Side-chain chemistry at a nanobody interface with PYRAB16980

A helical surface that mixes aliphatic side chains with glutamines and glutamates poses a double problem: a binder has to cover nonpolar atoms while compensating any polar groups that it takes away from water. The site considered here, on the UPF0147 protein PYRAB16980, is such a surface, and the binder is a nanobody. Nothing is measured in the laboratory; all structures and outcomes are computational predictions.

Target sequence: MSDVEERINQIIQVLREQVVQDTAVPRNIRRAAEQAIEALMNKEKEPAVRAADAIAILEEISEDPNMPLHTRTIIWEVLGALEQIK

Starting nanobody: QLQLQESGPGLVKPSETLSLTCTVSGGSISSRVYYWGWIRQPPGKGLEWIGHIIVGKGPSYNPSLENRVTISVDTSKNQFSLKLSSVTAADTAVYYCARGLVLNIEDGHFGVRGQGTLVTVSS

This is the structural model for those sequences.
């Protein structure tokens, strides 16, 4: 597995475990994480494009006041990691 | 409300094994996205990374300590542990258990840390 693909897989696992699977997280936020995962899994695009698509999806919910504090921290860490993918 | 709590003897004799346990509450130790580690701070000095473990992938240790250190996990008790063998006065320190997100593993960053426990190595 390439270094960049390993990094994307780590991001996917964080989103899956800490957002999608956490039923305390509001559904709109869990759905955004699912969509971001789908964008990241699309190997027909280059990694930077996959990351940019995921960023756009996650930024739409990043200011949601209903987001739990722990989830907000996770989303910020994920956005930071995505921004480093070129 | 994740909490990490260190436990173990505060006094260890030279040449013996230092043994500490970290109890995790408010979250599961069985995670693919977190690493669990030990750091220490000798009196008057900075923080020193001892090592960490990802459940299912095994431990990584500070090369300066790797011959003496074992980090292990007991998932049934939601705990992980540190054993440091053949201790000397240089091992006197405040010991912390900690959790980090795997996205930050290369930076060695731990986002959550226990209160710390002083272990003194003395006759």
């Amino acid at each position: 597995m390439s270094d960049v693909e390993e990094r994307i897989n780590q991001i996917i696992q964080v989103l899956r475990e800490q957002v999608v699977q956490d039923t305390a997280v509001p559904r709109n936020i869990r759905r955004a994480a699912e969509q971001a995962i789908e964008a990241l899994m699309n190997k027909e695009k280059e990694p930077a494009v996959r990351a940019a698509d995921a960023i756009a999806i996650l930024e739409e919910i990043s200011e949601d006041p209903n987001m739990p504090l722990h989830t907000r921290t996770i989303i910020w860490e994920v956005l930071g990691a995505l921004e480093q993918i070129k | 409300q994740l909490q990490l709590q260190e436990s173990g003897p505060g006094l260890v004799k030279p040449s013996e094994t230092l043994s500490l346990t970290c109890t995790v509450s408010g979250g599961s130790i069985s995670s693919r996205v977190y690493y669990w580690g030990w750091i220490r701070q000798p009196p008057g000095k900075g923080l020193e990374w001892i090592g960490h473990i990802i459940v299912g992938k095994g431990p990584s240790y500070n090369p300066s300590l790797e011959n003496r250190v074992t980090i292990s996990v007991d998932t049934s008790k939601n705990q992980f542990s540190l054993k440091l063998s053949s201790v000397t006065a240089a091992d006197t320190a405040v010991y912390y258990c900690a959790r980090g997100l795997v996205l930050n593993i290369e930076d060695g960053h731990f986002g959550v840390r226990g209160q710390g426990t002083l272990v003194t190595v003395s006759s």

Numbering runs sequentially along each chain, without an antibody scheme. At the start, nanobody CDR1 residues Ser31 to Tyr34 lie against target Glu17 and Gln18, while Leu101 and Leu103 in CDR3 cover a patch that includes target Ile11, Val14, Ile74, Val78 and Ala81. Every mutation is in the nanobody, and each step is built on and compared with the reference, the best design so far.

The first step is p.Tyr34Asn in CDR1, where the tyrosine rests against target Gln18 and hydrogen-bonds to it. The modelled interaction gets much weaker, and the nanobody can no longer be placed reliably. Asparagine can still form hydrogen bonds, so the likely loss is the reach and packing surface of the ring.

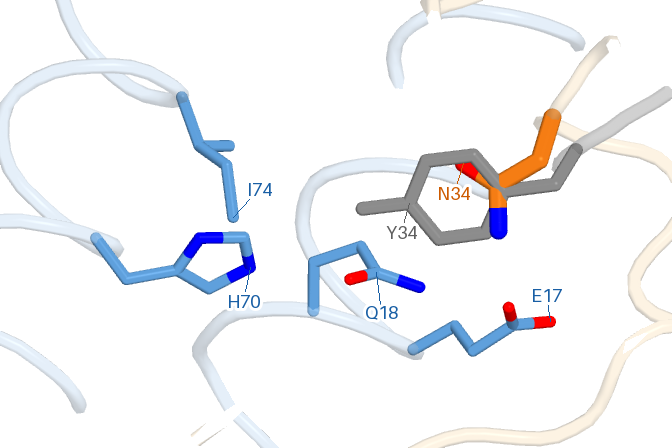
The p.Tyr34Asn site, with the old side chain in gray, the new one in orange, and target Glu17, Gln18, His70 and Ile74 in blue. Dashes in these pictures mark polar contacts in a single prediction; the text counts only contacts that most of the models share.

In CDR3, p.Val102Ile lengthens a side chain that only grazes target Arg7 and Gln10. This variant scores far above the starting design and becomes the reference. Ile102 now packs against Gln10, suggesting that one extra carbon closes a gap while keeping the branched shape of valine.

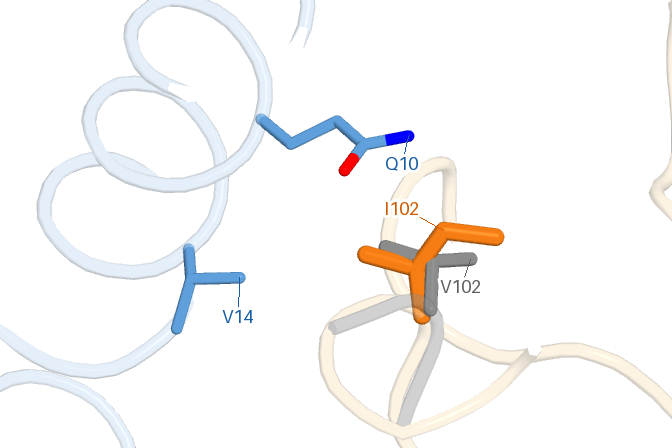
Mutation p.Val102Ile beside target Gln10 and Val14.

Next, p.Leu101Arg replaces a leucine that contacts target Val14, Ile74 and Glu77. The predicted effect is strongly negative, and no trustworthy binding mode remains. Although arginine could in principle pair with Glu77, its charge probably sits poorly against the two aliphatic residues.

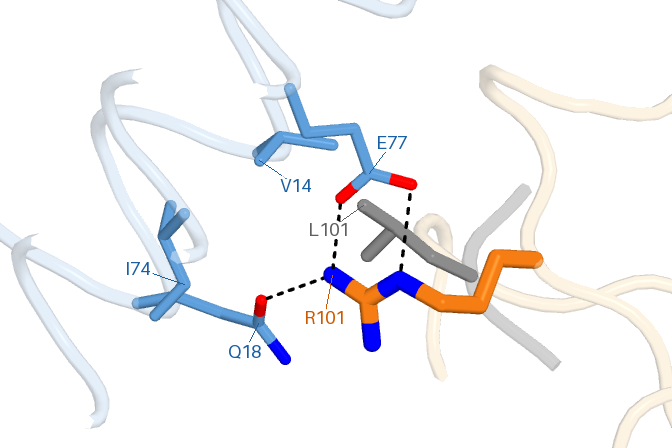
Mutation p.Leu101Arg with target Val14, Gln18, Ile74 and Glu77.

The following step combines p.Arg32Ser with p.Lys57Arg. In the reference, Arg32 hydrogen-bonds to target Gln13 and, through its backbone, to Glu17; Lys57 in CDR2 has no lasting contact. By the model, the variant is less likely to bind. Ser32 keeps the backbone bond and adds a side-chain bond to Glu17 but loses Gln13, while Arg57 stays unengaged. The lost bond may be responsible, though the two mutations are not separated.

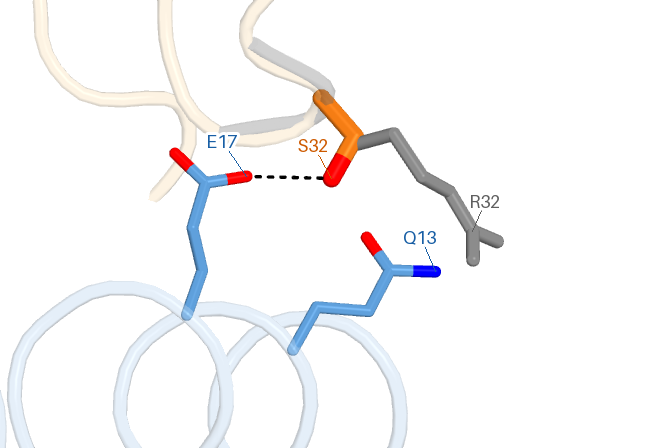
Mutation p.Arg32Ser near target Gln13 and Glu17.

Within CDR1, p.Ser31Arg and p.Val33Leu alter a serine bonded to target Glu17 and a valine nestled among target Gln13, Val14, Glu17 and Gln18. The pair scores far below the reference, with no convincing placement on the target. Both side chains grow, so crowding is plausible, especially at the closely surrounded position 33.

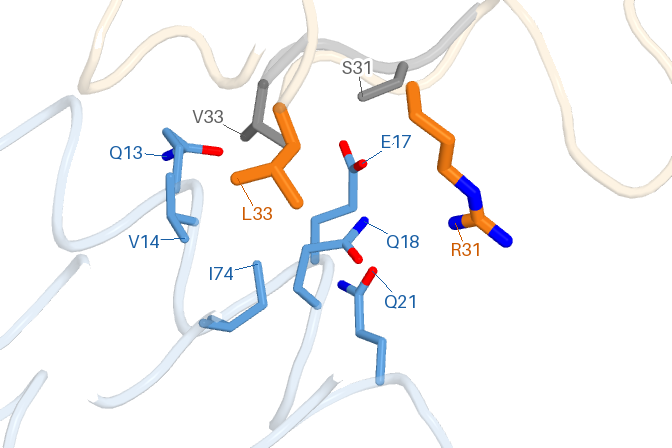
Mutations p.Ser31Arg and p.Val33Leu, laid onto the earlier design's pose, near target Gln13, Val14, Glu17 and Gln18.

Another step pairs p.Arg32Val, at the residue bonded to target Gln13 and Glu17, with p.Ile102Lys, at the residue lying against target Gln10. Binding becomes much less likely in the model, and the geometry is too uncertain to read contacts from. Valine has no side-chain hydrogen bond to offer, and lysine puts a flexible, charged chain where a compact nonpolar one fitted; either could account for the loss.

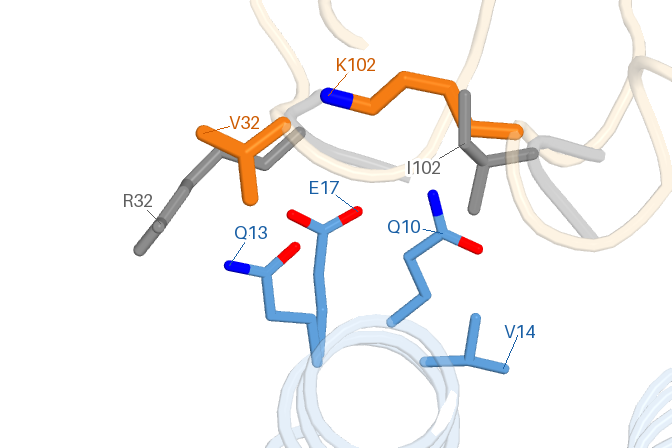
Mutations p.Arg32Val and p.Ile102Lys with target Gln10, Gln13, Val14 and Glu17.

With p.Arg32Lys and p.Val33Leu, the changes fall on the arginine that bonds to target Gln13 and Glu17 and on the valine packed beside it. The predicted effect is large and negative, and the model settles on no clear complex. Preserving charge and hydrophobicity is evidently insufficient. Leu33 recurs in a poor variant, which points to a size limit there without clearing Lys32.

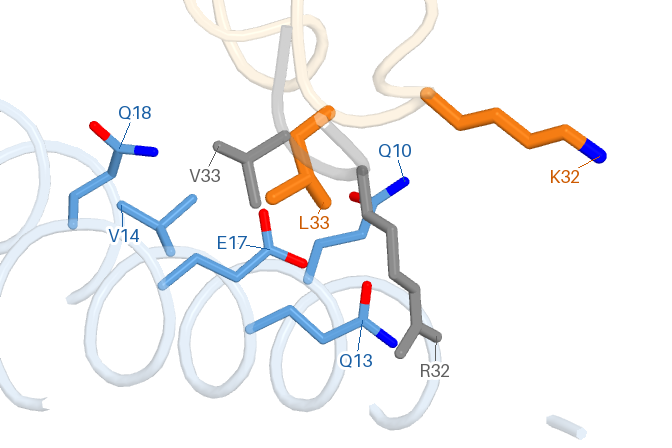
Mutations p.Arg32Lys and p.Val33Leu facing target Gln13, Val14, Glu17 and Gln18.

The step with p.Tyr34Phe and p.Leu101Ile changes the tyrosine bonded to target Gln18 and the leucine over target Val14, Ile74 and Glu77. The modelled interaction is essentially unchanged, and the reference is retained. Phe34 loses the hydrogen bond but packs against Gln18 and Ile74, whereas Ile101 keeps Val14 and Glu77 and releases Ile74. Nanobody Ile102 also reaches Val14, and Leu103 reaches Glu77. The ring at position 34 seems to matter more than its hydroxyl, although the redistributed packing may hide a cost.

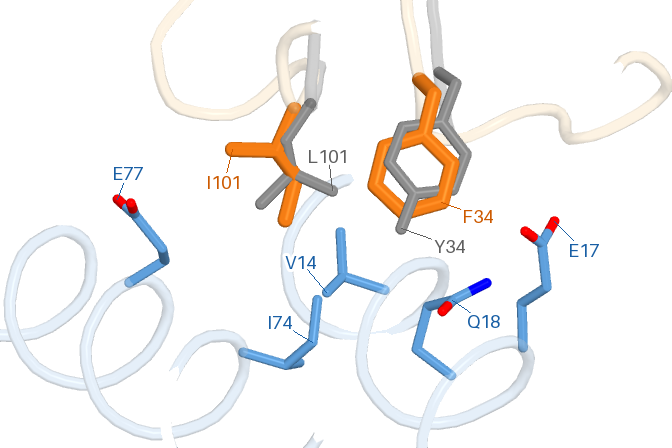
Mutations p.Tyr34Phe and p.Leu101Ile against target Val14, Gln18, Ile74 and Glu77.

At the same positions, p.Tyr34Asp replaces the ring on target Gln18, and p.Leu101Trp replaces the leucine on target Val14, Ile74 and Glu77. This combination scores far below the reference and yields no dependable structure of the complex. Aspartate, like asparagine, lacks the ring, and it brings negative charge near target Glu17. Tryptophan may also be too bulky for the leucine's place.

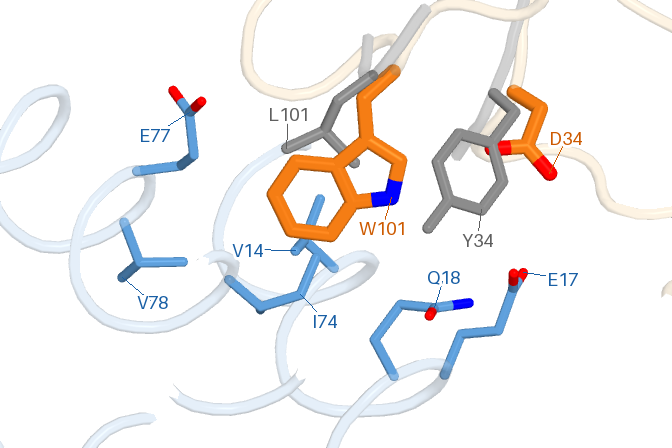
Mutations p.Tyr34Asp and p.Leu101Trp, overlaid on the earlier design's pose, with target Val14, Glu17, Gln18, Ile74 and Glu77.

Then p.Val33Ser is combined with p.His109Arg. The valine touches target Gln13, Val14, Glu17 and Gln18, while His109 in CDR3 has no persistent partner. The modelled interaction gets stronger, and both mutations enter the reference. Ser33 still packs against Gln18 and now hydrogen-bonds to it and to Glu17, the latter through both backbone and side chain. Arg109 forms a salt bridge with target Glu77, as nanobody Asn104 loses its bond to that residue, and Arg32 gains packing against Gln13. Both new side chains plausibly suit their polar partners, but their shares of the gain are unknown.

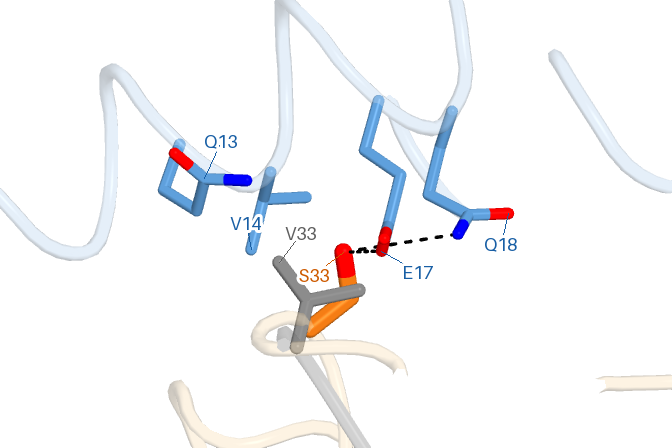
Mutation p.Val33Ser among target Gln13, Val14, Glu17 and Gln18.

On this background, p.Ser31Arg alone replaces the serine that hydrogen-bonds to target Glu17. The predicted effect is negative. Yet Arg31 forms a salt bridge with Glu17, lies against it and bonds to its backbone, while nanobody Ser33 shifts its packing from target Gln18 to Val14 and Glu17. These contacts do not readily explain the decline; immobilizing a long side chain or displacing Ser33 may outweigh the new ion pair.

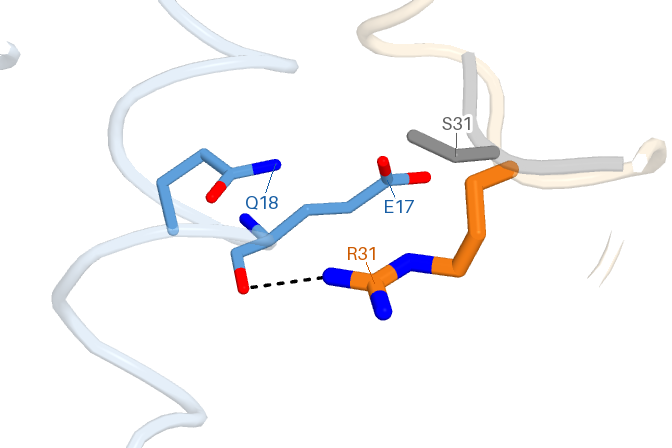
Mutation p.Ser31Arg beside target Glu17 and Gln18.

Mutations p.Ser33Gln and p.Asn104Ser change the serine bonded to target Glu17 and Gln18 and a CDR3 asparagine that now only brushes target Glu77. By the model, this nanobody is far less likely to bind, and its position on the target is unresolved. Glutamine is polar but much longer than serine, which fits limited room at position 33, although Ser104 may contribute.

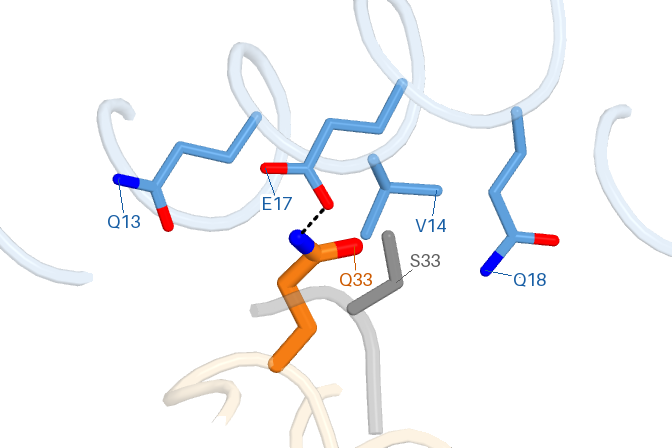
Mutation p.Ser33Gln with target Gln13, Val14, Glu17 and Gln18.

A further step, p.Ser31Pro with p.Ser33Leu, exchanges two serines that bond to target Glu17, the second also to Gln18. The modelled interaction gets far weaker, leaving no credible arrangement of the two proteins. Both hydroxyls disappear, proline constrains the backbone and leucine adds bulk, any of which could unseat CDR1.

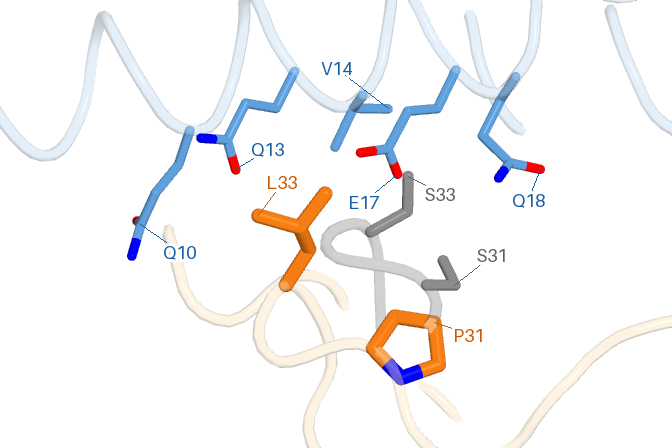
Mutations p.Ser31Pro and p.Ser33Leu near target Gln13, Val14, Glu17 and Gln18.

Next come p.Ser33Thr, which adds a methyl group to the serine engaging target Glu17 and Gln18, and p.Asp107Ser, at a CDR3 position without a stable contact. The variant scores below the reference. Thr33 keeps the side-chain hydrogen bonds and packs against target Gln13, Val14 and Glu17, but loses the backbone bond to Glu17 and the packing against Gln18. Ser107 finds no partner. The methyl may shift the loop, though an indirect effect of Ser107 is possible.

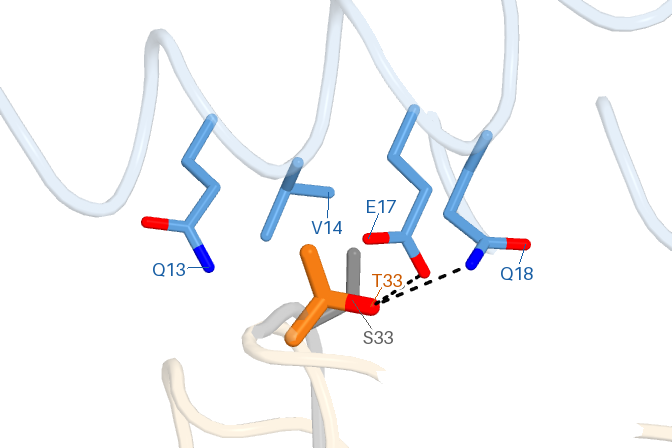
Mutation p.Ser33Thr facing target Gln13, Val14, Glu17 and Gln18.

In CDR3, p.Leu103Ile accompanies p.Gly111Asp. Leu103 makes a backbone hydrogen bond to target Arg7 and contacts target Gln10, Ile11, Val14, Val78 and Ala81; Gly111 has no regular contact. The predicted effect is positive, and the pair is carried into the reference. Ile103 gives up Arg7 and Val14, keeps the other partners and adds target Glu77, while Asp111 remains unengaged. Nanobody Asn104 regains its bond to Glu77, and nanobody Glu106 approaches target Asp3, a potentially repulsive pairing. Isoleucine's branching may seat the loop better near Glu77, but Asp111 could also act indirectly.

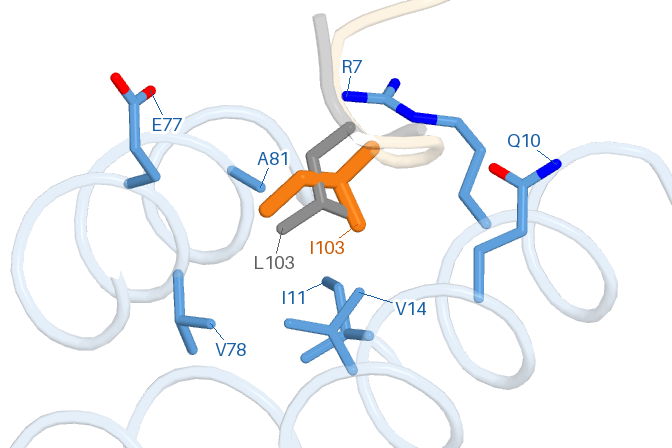
Mutation p.Leu103Ile with target Arg7, Gln10, Ile11, Val14, Glu77, Val78 and Ala81.

The next step combines p.Ser33Thr with p.Lys57Arg. Ser33 bonds to target Glu17 and Gln18, and in this reference Lys57 forms a salt bridge with target Glu6. The modelled interaction gets much weaker. Arg57 preserves the salt bridge, Thr33 makes the same trade of contacts as before, and nanobody Arg32 also loses its backbone bond to Glu17. A second decline with threonine suggests that it disturbs CDR1 backbone bonding, although it is never tested alone.

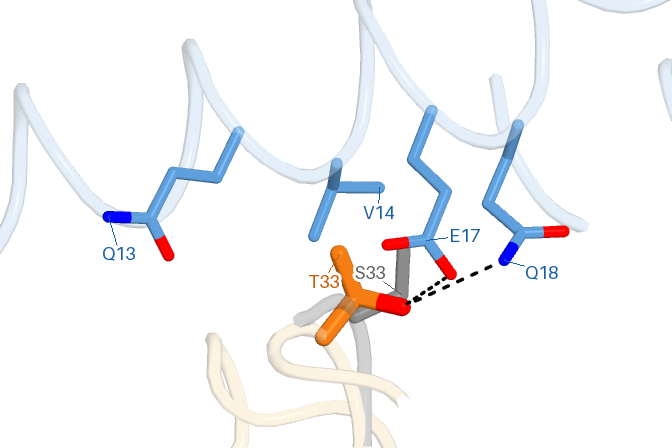
Mutation p.Ser33Thr surrounded by target Gln13, Val14, Glu17 and Gln18.

The best design overall carries p.Val33Ser, p.Val102Ile, p.Leu103Ile, p.His109Arg and p.Gly111Asp. It scores far above the starting nanobody, and its interface is predicted with confidence.

Final nanobody: QLQLQESGPGLVKPSETLSLTCTVSGGSISSRSYYWGWIRQPPGKGLEWIGHIIVGKGPSYNPSLENRVTISVDTSKNQFSLKLSSVTAADTAVYYCARGLIINIEDGRFDVRGQGTLVTVSS

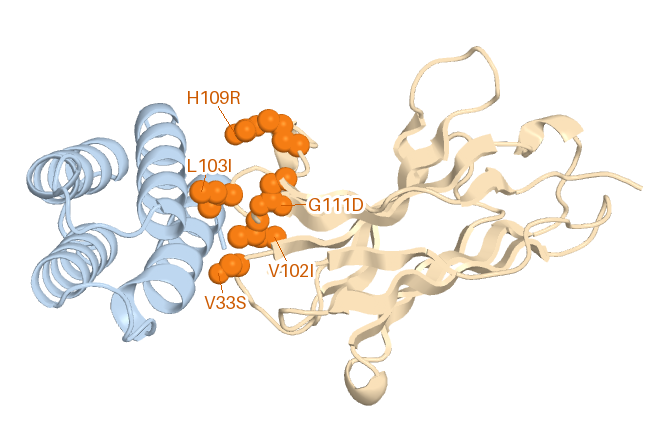
The whole final complex, with the target in pale blue, the nanobody in pale orange and side chains that differ from the start as orange spheres.

Against this target, the predictions favor a polar CDR1 beside an aliphatic stretch of CDR3. In CDR1, they favor small hydroxyl side chains at positions 31 and 33 for target Glu17 and Gln18, arginine at 32 beside target Gln13, and an aromatic ring at 34 against Gln18. In CDR3, they favor leucine or isoleucine at 101 and isoleucine at 102 and 103, covering target Gln10 and the nonpolar patch. Around these, nanobody Asn104 and Arg109 engage target Glu77, and Lys57 pairs with target Glu6. Of the adopted mutations, only p.Val102Ile shows its predicted benefit in isolation.

The predictions disfavor arginine at 31 or 101 and a short polar residue in place of the ring at 34. On the less direct evidence of paired mutations, they also disfavor replacing Arg32, tryptophan at 101, lysine at 102, and exchanging Ser33 for leucine, glutamine or even threonine.